Designing an antibody against a PepSY domain-containing protein

The target was a bacterial PepSY domain-containing protein, possibly just one domain of it. Its site was a face of strands and loops beside a helix, rich in lysine and arginine, with a few acidic residues.

Target sequence: MRTRAEVEELIQRLFQEIGYDAAELVQIKPKDGTWENALSYEITQKDGKRAKIYRRDLDDANEQGMKDALRGFK

Starting antibody Fv: VH: EVQLVESGAEVKKPGSSVKVSCKASGGTSGRYNTTWVRQAPGQGLEWVGGFIALLDKINYAQKFQGRVTITADESTSTAYMELTSLTSEDTAVYYCARGDEDDYGRYDPWGQGTLVTVSS VL: DIQLTQSPSSLSASVGDRVTITCQASQDINDFLNWYQQKPGKAPNLLIYDARKLQTGVPSRFRGSGSGTDFTFTISSLQPEDIATYYCQQSQDTVLTFGQGTRLEIK

This is the structural model for those sequences.
């Protein structure tokens, strides 16, 4: 189970690792639950494009899958 | 409960402009998104443009870029869509719709629609 | 722009029938897909948001499913008041697009 700060830090780190400036993240919003048990997280960047990071990838530590999702909205 | 009331029907000549208003009444304080969608007779829904509060950004469909302007007057809770250089292909009902700031792309409620007829 | 293709373009069904409409996106839009109902002479009315969530006040006979590129809208038991045109709409980014619509009639 991850706290809000842990989820935000992870997503920001992954976003930077694929070459994006973390300041371009406008919003991270939990979907279908609280921050700790959400089924997914909705990520919005400055240009308004949105992506999803799924809880299964967080639970499985599938960092490449999460990076692929973040790269997909560029 | 929020209600959106649009300005009345208009008849315009080719080459002129139209400005449709969308006044919100009721509802809660806070920021919100506004979008404009048109529907030509017998046709489907076509997005014109909108305001995304989370991003403080106005965006237009590419088809309308350069001849549409979306503005708002917070003191009267009214949004506006102005379309210039009208042709007969712009004859349509123009709808406004509103969404919560953090949920852009989901729109409820909608205005009643404004018929704009462009004819010689 | 993201293209949305609805199938079928029109259909007729009897009261009590199960009705299914599909919407296909030209690219992965996750679950950023909504369904609207538009009755003749009226503004569109939001039924389903985020692919599957029912808007407040919408009857439970309406359902949405799918993710990615393939989405389905279902009416479990068609009622006379469901005569309308149905539209899918995507909001993957700030550019919105609508499907071409599906006109539903009672036979």
């Amino acid at each position: 189970m991850r706290t809000r700060a842990e989820v935000e830090e992870l997503i920001q780190r992954l976003f930077q690792e694929i070459g994006y400036d973390a300041a371009e993240l406008v919003q991270i919003k939990p979907k279908d639950g609280t921050w700790e048990n959400a089924l997914s997280y909705e990520i919005t960047q400055k240009d308004g494009k949105r992506a999803k990071i799924y809880r299964r990838d967080l639970d499985d530590a599938n960092e490449q899958g999460m990076k692929d999702a973040l790269r997909g909205f560029k | 409960e929020v209600q959106l009331v649009e300005s009345g029907a208009e008849v315009k000549k080719p080459g002129s402009s139209v400005k449709v208003s969308c006044k919100a009444s009721g509802g809660t304080s806070g920021r919100y998104n506004t979008t404009w969608v048109r529907q030509a007779p017998g046709q489907g829904l076509e997005w014109v443009g909108g305001f995304i509060a989370l991003l403080d950004k106005i965006n237009y469909a590419q088809k309308f870029q350069g001849r549409v302007t979306i503005t708002a007057d917070e003191s009267t809770s009214t949004a506006y869509m102005e379309l210039t250089s009208l042709t007969s292909e712009d004859t349509a009902v123009y709808y406004c719709a509103r969404g919560d700031e953090d949920d852009y792309g989901r729109y409820d409620p909608w205005g009643q629609g404004t018929l704009v007829t462009v004819s010689s | 722009d993201i293209q949305l293709t609805q199938s079928p373009s029109s259909l007729s069904a009897s009261v009590g029938d199960r009705v299914t409409i599909t919407c296909q996106a030209s690219q992965d839009i996750n679950d950023f897909l909504n369904w609207y109902q538009q009755k003749p002479g009226k503004a569109p009315n939001l039924l389903i948001y985020d692919a599957r969530k029912l808007q407040t006040g919408v009857p439970s006979r309406f359902r949405g499913s799918g993710s990615g590129t393939d989405f389905t809208f279902t009416i479990s038991s068609l009622q006379p008041e469901d005569i309308a045109t149905y539209y899918c709409q995507q909001s993957q980014d700030t550019v919105l697009t609508f499907g071409q619509g599906t006109r539903l009639e009672i036979k």

Numbering is sequential along each chain, not by an antibody scheme. All structures and outcomes were computed, and none was tested at the bench. Each design was made from the best so far, called the parent, and compared with it.

At the start, heavy-chain L54 and L55 rested on target V26, and heavy-chain Y104 lay against target T44, G48 and R50. The light chain met the target's R50 strand through F32, S91 and Q92.

Under heavy-chain D100Y/light-chain N30Q/Q92R, predicted binding was far better. Light-chain N30 had only grazed the target, whereas the longer Q30 packed on target A51 and K52 and hydrogen-bonded to the K52 backbone. R92 kept the glutamine's bonds to the target R50 backbone, and position 100 made no steady contact either way. Heavy-chain D103 gained a salt bridge to target R50, and light-chain D50 switched from target K31 to K52. The swaps shared the credit and were all carried forward.

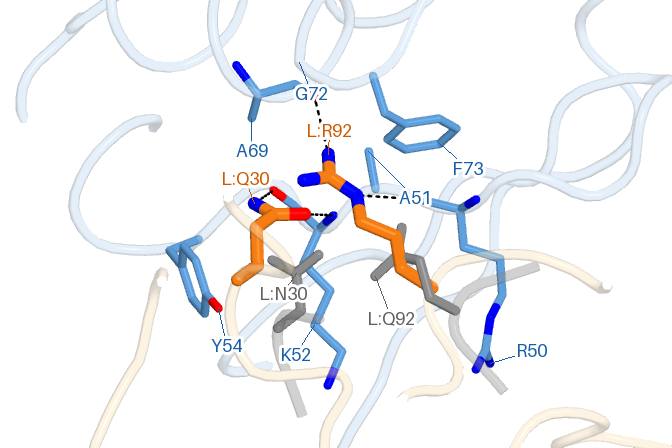
Light-chain Q92R/N30Q near target R50, A51 and K52, with old side chains gray, new ones orange and target residues blue. Only one of the repeated predictions is pictured each time, with dashes for its possible hydrogen bonds; the description keeps to bonds found in a majority of the models.

The binder bearing light-chain D31N/D50G underperformed the parent in prediction. Both aspartates had formed salt bridges with target K52. N31 still packed there but carried no charge, and G50 lost contact, suggesting that this lysine favored acidic partners.

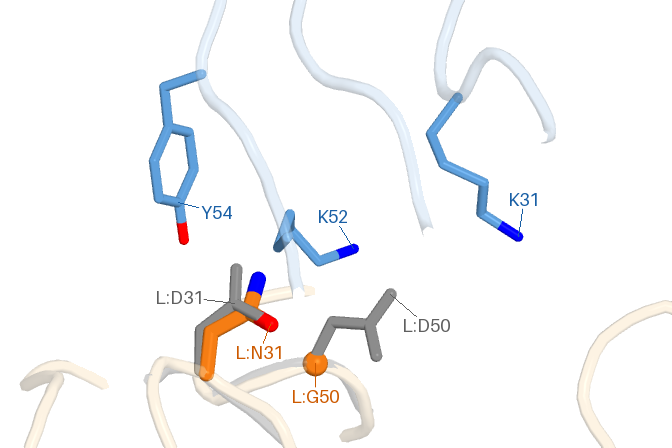
Light-chain D31N/D50G with target K31, K52 and Y54.

In the light-chain L96E variant, modelled recognition of the target was improved. Neither leucine nor glutamate made steady contact from this CDR-L3 position, so the contacts did not explain the gain. This design became the parent.

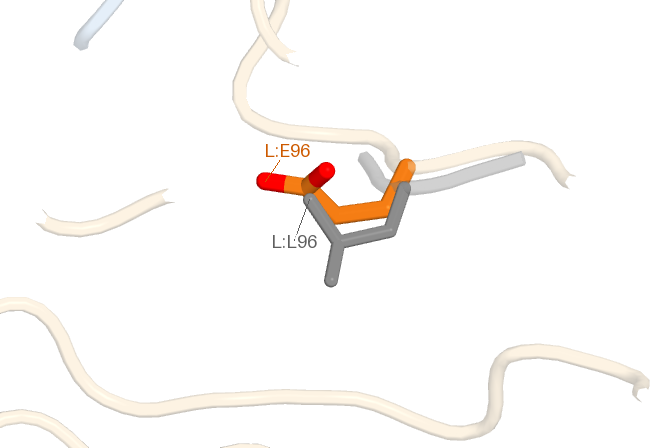
Light-chain L96E, with no target residue close enough to draw.

The heavy-chain Y104F/light-chain Q30N/T94G variant was predicted to bind far more weakly. F104 still packed on target R50 but, lacking the hydroxyl, lost the bond to the target G48 backbone. Light-chain N30 traded the target K52 backbone for Y54, and G94 gave up threonine's bond to the target D47 backbone. Losing these backbone anchors together probably hurt.

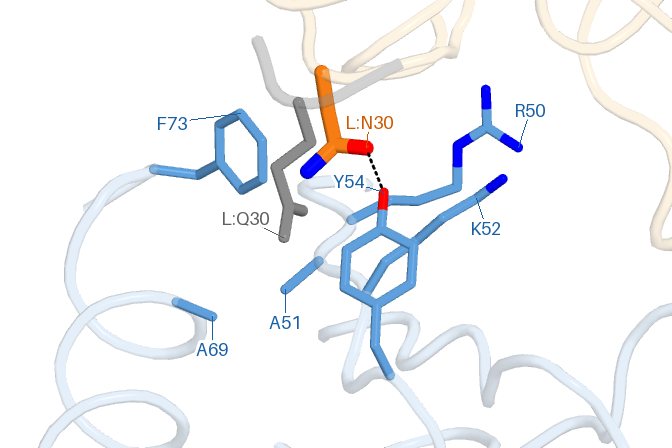
Light-chain Q30N with target A51, K52 and Y54.

For the light-chain R92A variant, expected binding was much weaker than the parent's. In this parent, the arginine hydrogen-bonded to the backbones of target R50 and the helix residue A69. Alanine kept only the main-chain pairing with R50. This lone swap pointed to the side chain itself, whose length and hydrogen-bond donors suit backbone carbonyls.

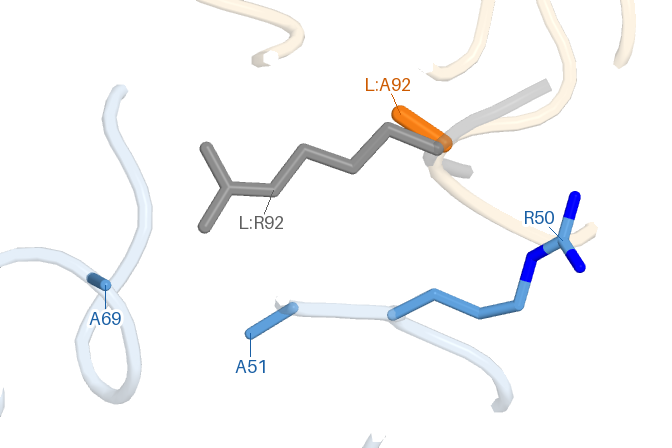
Light-chain R92A with target R50, A51 and A69.

Introduced into the binder, heavy-chain L55I/light-chain F32W gave a severely compromised predicted affinity. I55 kept leucine's contacts with target V26 and K46 and added D47, while W32 covered the same target E42, R50, A51 and K52 as phenylalanine. Light-chain D93 slipped off target K49, but the contacts hardly explained so large a drop.

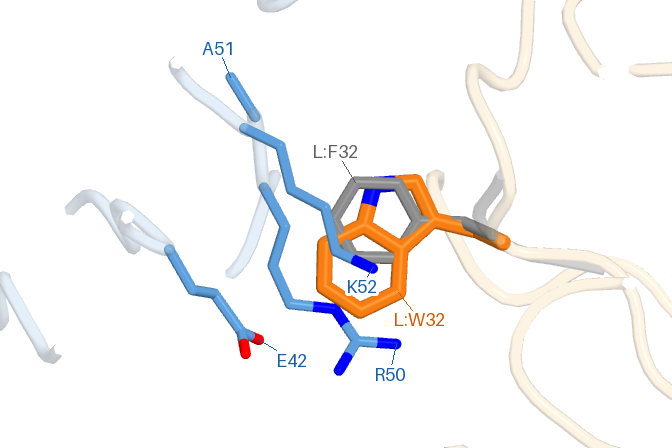
Light-chain F32W with target E42, R50, A51 and K52.

Under heavy-chain L54F/light-chain T94N, computed binding was better. F54 kept target Q27 and T44 but left V26. Threonine had bonded to the target D47 backbone and packed on G48; N94 bonded to the D47 side chain and packed along D47, G48 and K49. Heavy-chain K57 and N59 also engaged target D47, so a closer grip on that loop may have helped. Both swaps passed into the new parent.

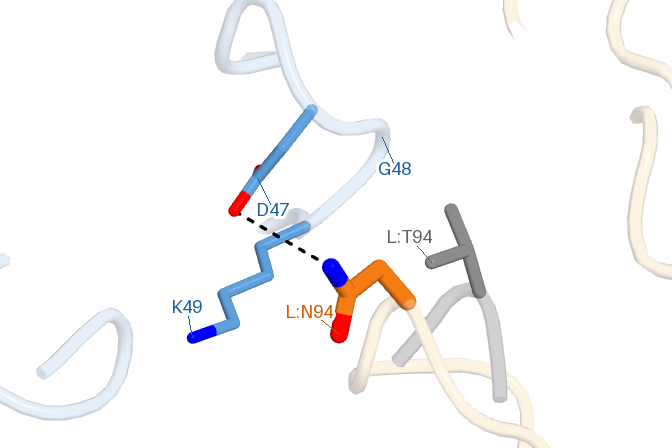
Light-chain T94N with target D47, G48 and K49.

The binder bearing light-chain R92N/N94K fell far short of the parent in prediction. N92 still bonded to the target R50 backbone but missed A69 and G72, which arginine had reached. K94 merely packed on target D47, forming no salt bridge despite the opposite charges and losing asparagine's hydrogen bond.

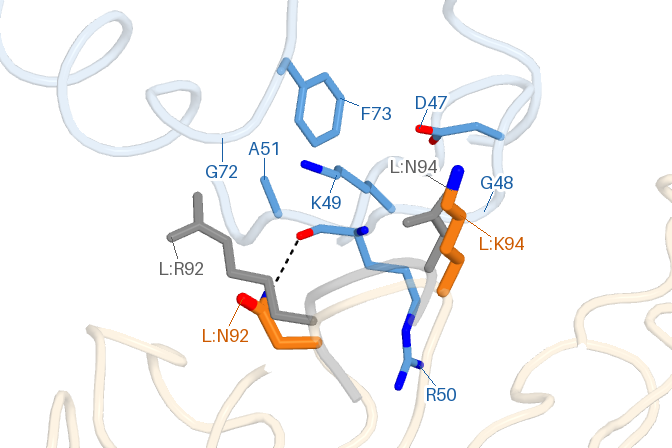
Light-chain R92N/N94K with target D47, K49, R50 and G72.

In the heavy-chain G105W/light-chain K53R variant, modelled recognition was poorer. R53 preserved lysine's salt bridge to target D32, and W105, like glycine, only brushed the target. The contacts offered no clear cause, though replacing glycine might have strained CDR-H3.

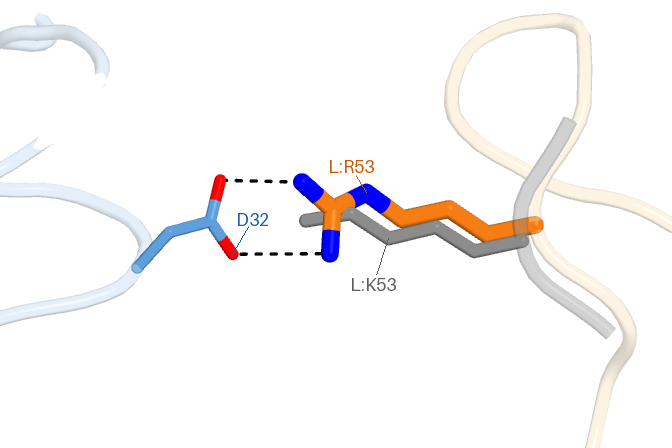
Light-chain K53R with target D32.

The heavy-chain L55T/light-chain D93F variant was expected to bind much more weakly. Leucine had packed on target V26 and T44, while the shorter, polar threonine only skimmed V26 and K46. Light-chain position 93 went from grazing target K49 to packing on G72, which apparently could not offset the lost hydrophobic contact.

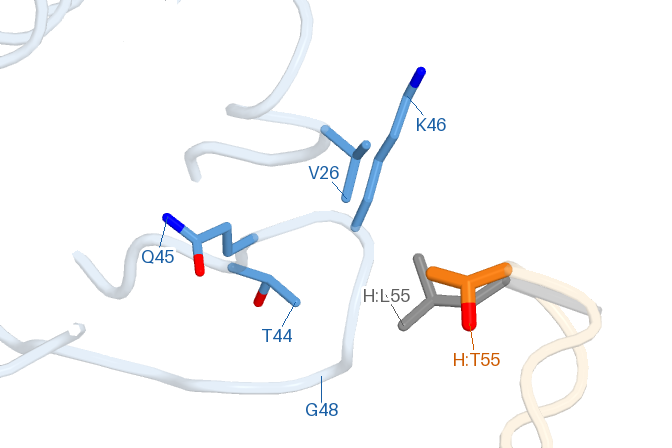
Heavy-chain L55T with target V26, T44 and K46.

For the heavy-chain K57L/D103S variant, expected binding was far weaker. L57 packed on target D47 as lysine had, but the neutral S103 lost the salt bridge to target R50. Light-chain D50 also drifted from target K52 to K31. The broken charge pairs seemed the likelier cause.

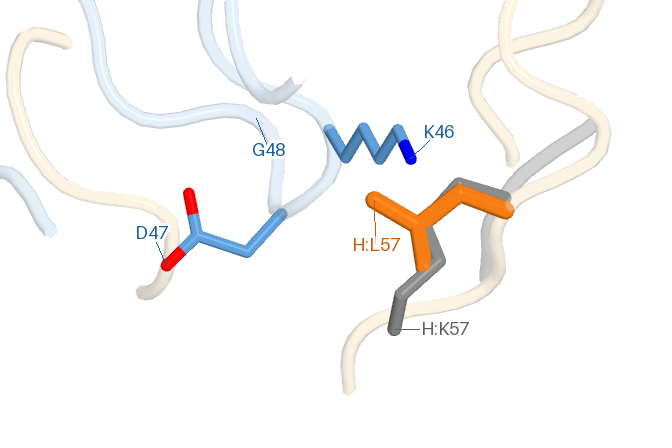
Heavy-chain K57L with target K46, D47 and G48.

Introduced into the binder, heavy-chain N59L/light-chain D31Y lowered predicted affinity sharply. Leucine's side chain could not reproduce asparagine's hydrogen bond to the target D47 backbone. Y31 packed on target Y54 and abandoned the salt bridge to K52. Each swap removed a polar anchor, so either could have been responsible.

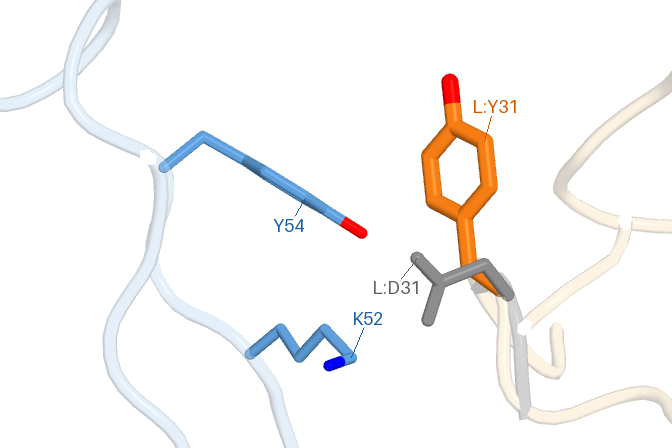
Light-chain D31Y with target K52 and Y54.

Under heavy-chain I52V, predicted binding was essentially unaffected. Isoleucine had only grazed target G48, and the shorter valine made no steady contact, so there was probably little to lose. The parent was kept.

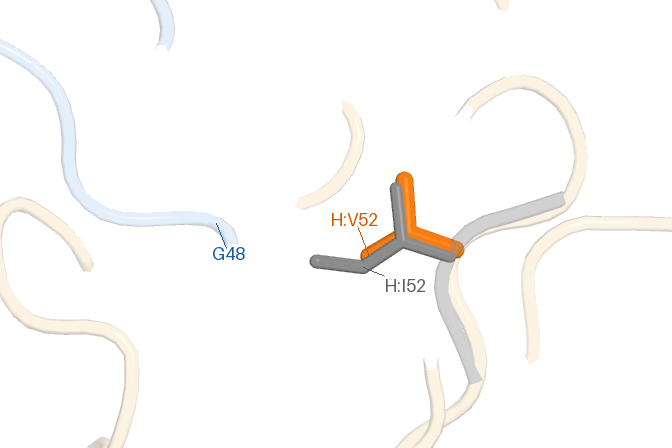
Heavy-chain I52V with target G48.

The binder bearing light-chain D50Y greatly underperformed the parent in prediction. The aspartate had paired with target K52, and a bulky neutral ring could not supply that charge. The variant could not be placed on the target with confidence, so its contacts were unknown.

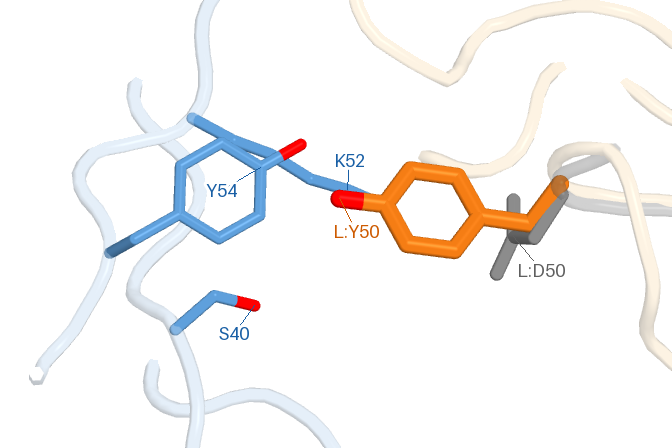
Light-chain D50Y laid onto the parent's pose, with target S40, K52 and Y54.

In the heavy-chain D103H/light-chain R92T variant, modelled recognition was much poorer. H103 only brushed target R50, where aspartate had formed a salt bridge. T92 kept the main-chain pairing with target R50 and packed on F73, but lost arginine's other bonds and its contact with G72. Heavy-chain Y104 also lost packing on target T44 and G48, suggesting wider loosening.

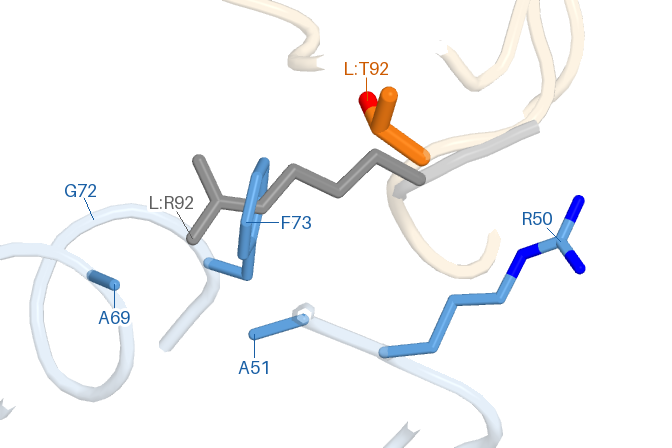
Light-chain R92T with target R50, A69, G72 and F73.

The heavy-chain I58P/Y104D/light-chain R92H variant was predicted to bind far more weakly. D104 gave up the tyrosine's packing and its bond to target G48, and although its backbone bonded to R50, its charge sat near target E42, where repulsion was likely. H92 held the target R50 backbone but missed A69 and G72. Position 58 made no steady contact before or after.

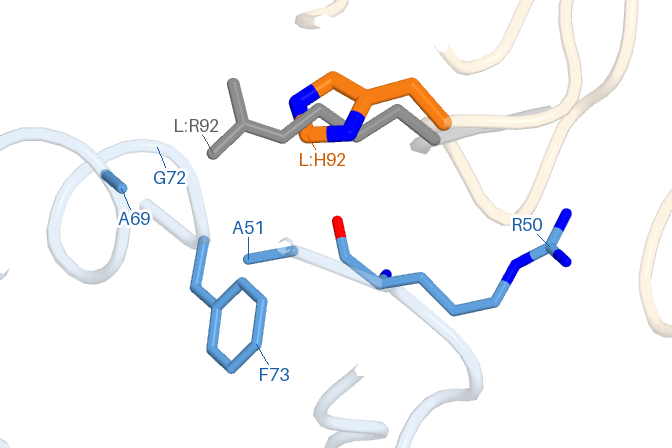
Light-chain R92H with target R50, A69 and G72.

For the heavy-chain L55V/K57N/D103V variant, expected binding was much weaker. V55 only skimmed target V26 and T44, where leucine had packed, and N57 kept the contact with target D47. V103 lost the salt bridge to target R50, and neighboring heavy-chain D102 lost its backbone bond to target K29. Lost packing and lost charge probably both contributed.

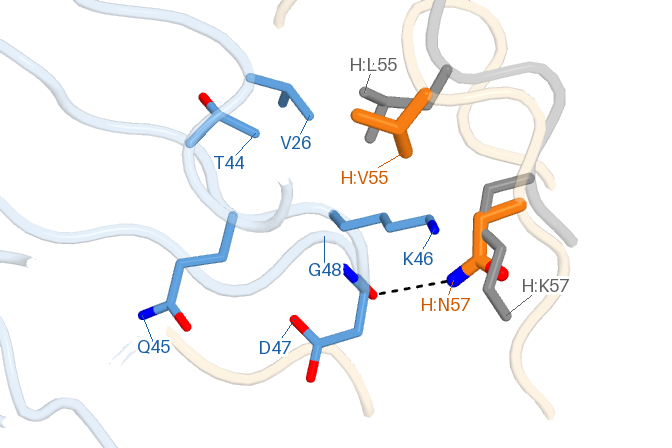
Heavy-chain L55V/K57N with target V26, T44 and D47.

Introduced into the binder, light-chain S91W/N94Q gave a greatly compromised predicted affinity. Serine had hydrogen-bonded to target R50 through both backbone and side chain, whereas tryptophan only packed against it. Q94 moved its hydrogen bond from target D47 to K49. Heavy-chain D103 shifted from target R50 to K31, close to the like-charged E42, perhaps because the large ring crowded the arginine.

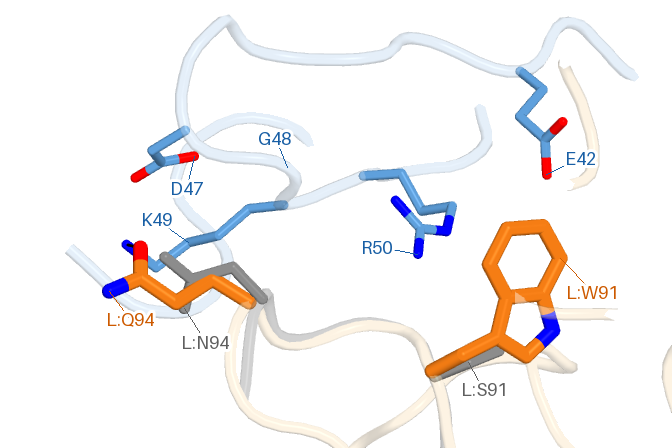
Light-chain N94Q/S91W with target E42, D47, K49 and R50.

The best design overall carried heavy-chain L54F/D100Y and light-chain N30Q/Q92R/T94N/L96E. It was predicted to bind far better than the start, with a confidently modelled interface.

Its sequence: VH: EVQLVESGAEVKKPGSSVKVSCKASGGTSGRYNTTWVRQAPGQGLEWVGGFIAFLDKINYAQKFQGRVTITADESTSTAYMELTSLTSEDTAVYYCARGYEDDYGRYDPWGQGTLVTVSS VL: DIQLTQSPSSLSASVGDRVTITCQASQDIQDFLNWYQQKPGKAPNLLIYDARKLQTGVPSRFRGSGSGTDFTFTISSLQPEDIATYYCQQSRDNVETFGQGTRLEIK

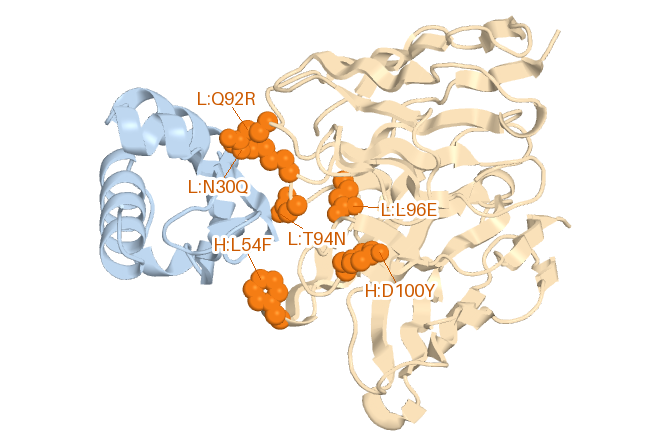
The final complex, with the target pale blue, the binder pale orange and the side chains that differ from the start as orange spheres.

The predictions favored a binder that surrounded target R50, with an acid at heavy-chain 103, tyrosine at heavy-chain 104, a small hydroxyl at light-chain 91 and phenylalanine at light-chain 32. They favored arginine at light-chain 92, spanning the target R50 backbone and the helix, and aspartates at light-chain 31 and 50 for target K52, with light-chain Q30 on its backbone. The target D47 loop suited asparagines at light-chain 94 and heavy-chain 59, and the patch around target V26, Q27 and T44 suited heavy-chain F54 and L55. Glutamate at light-chain 96 was favored without direct contact.

The predictions disfavored removing the acids facing target R50 and K52, shortening light-chain R92, and putting an acid at heavy-chain 104 near target E42. Designs with beta-branched residues at heavy-chain 55 or tryptophan at light-chain 32 or 91 also fared poorly. Most of these lessons came from grouped swaps; the clearest single-swap evidence was for light-chain R92, D50 and E96.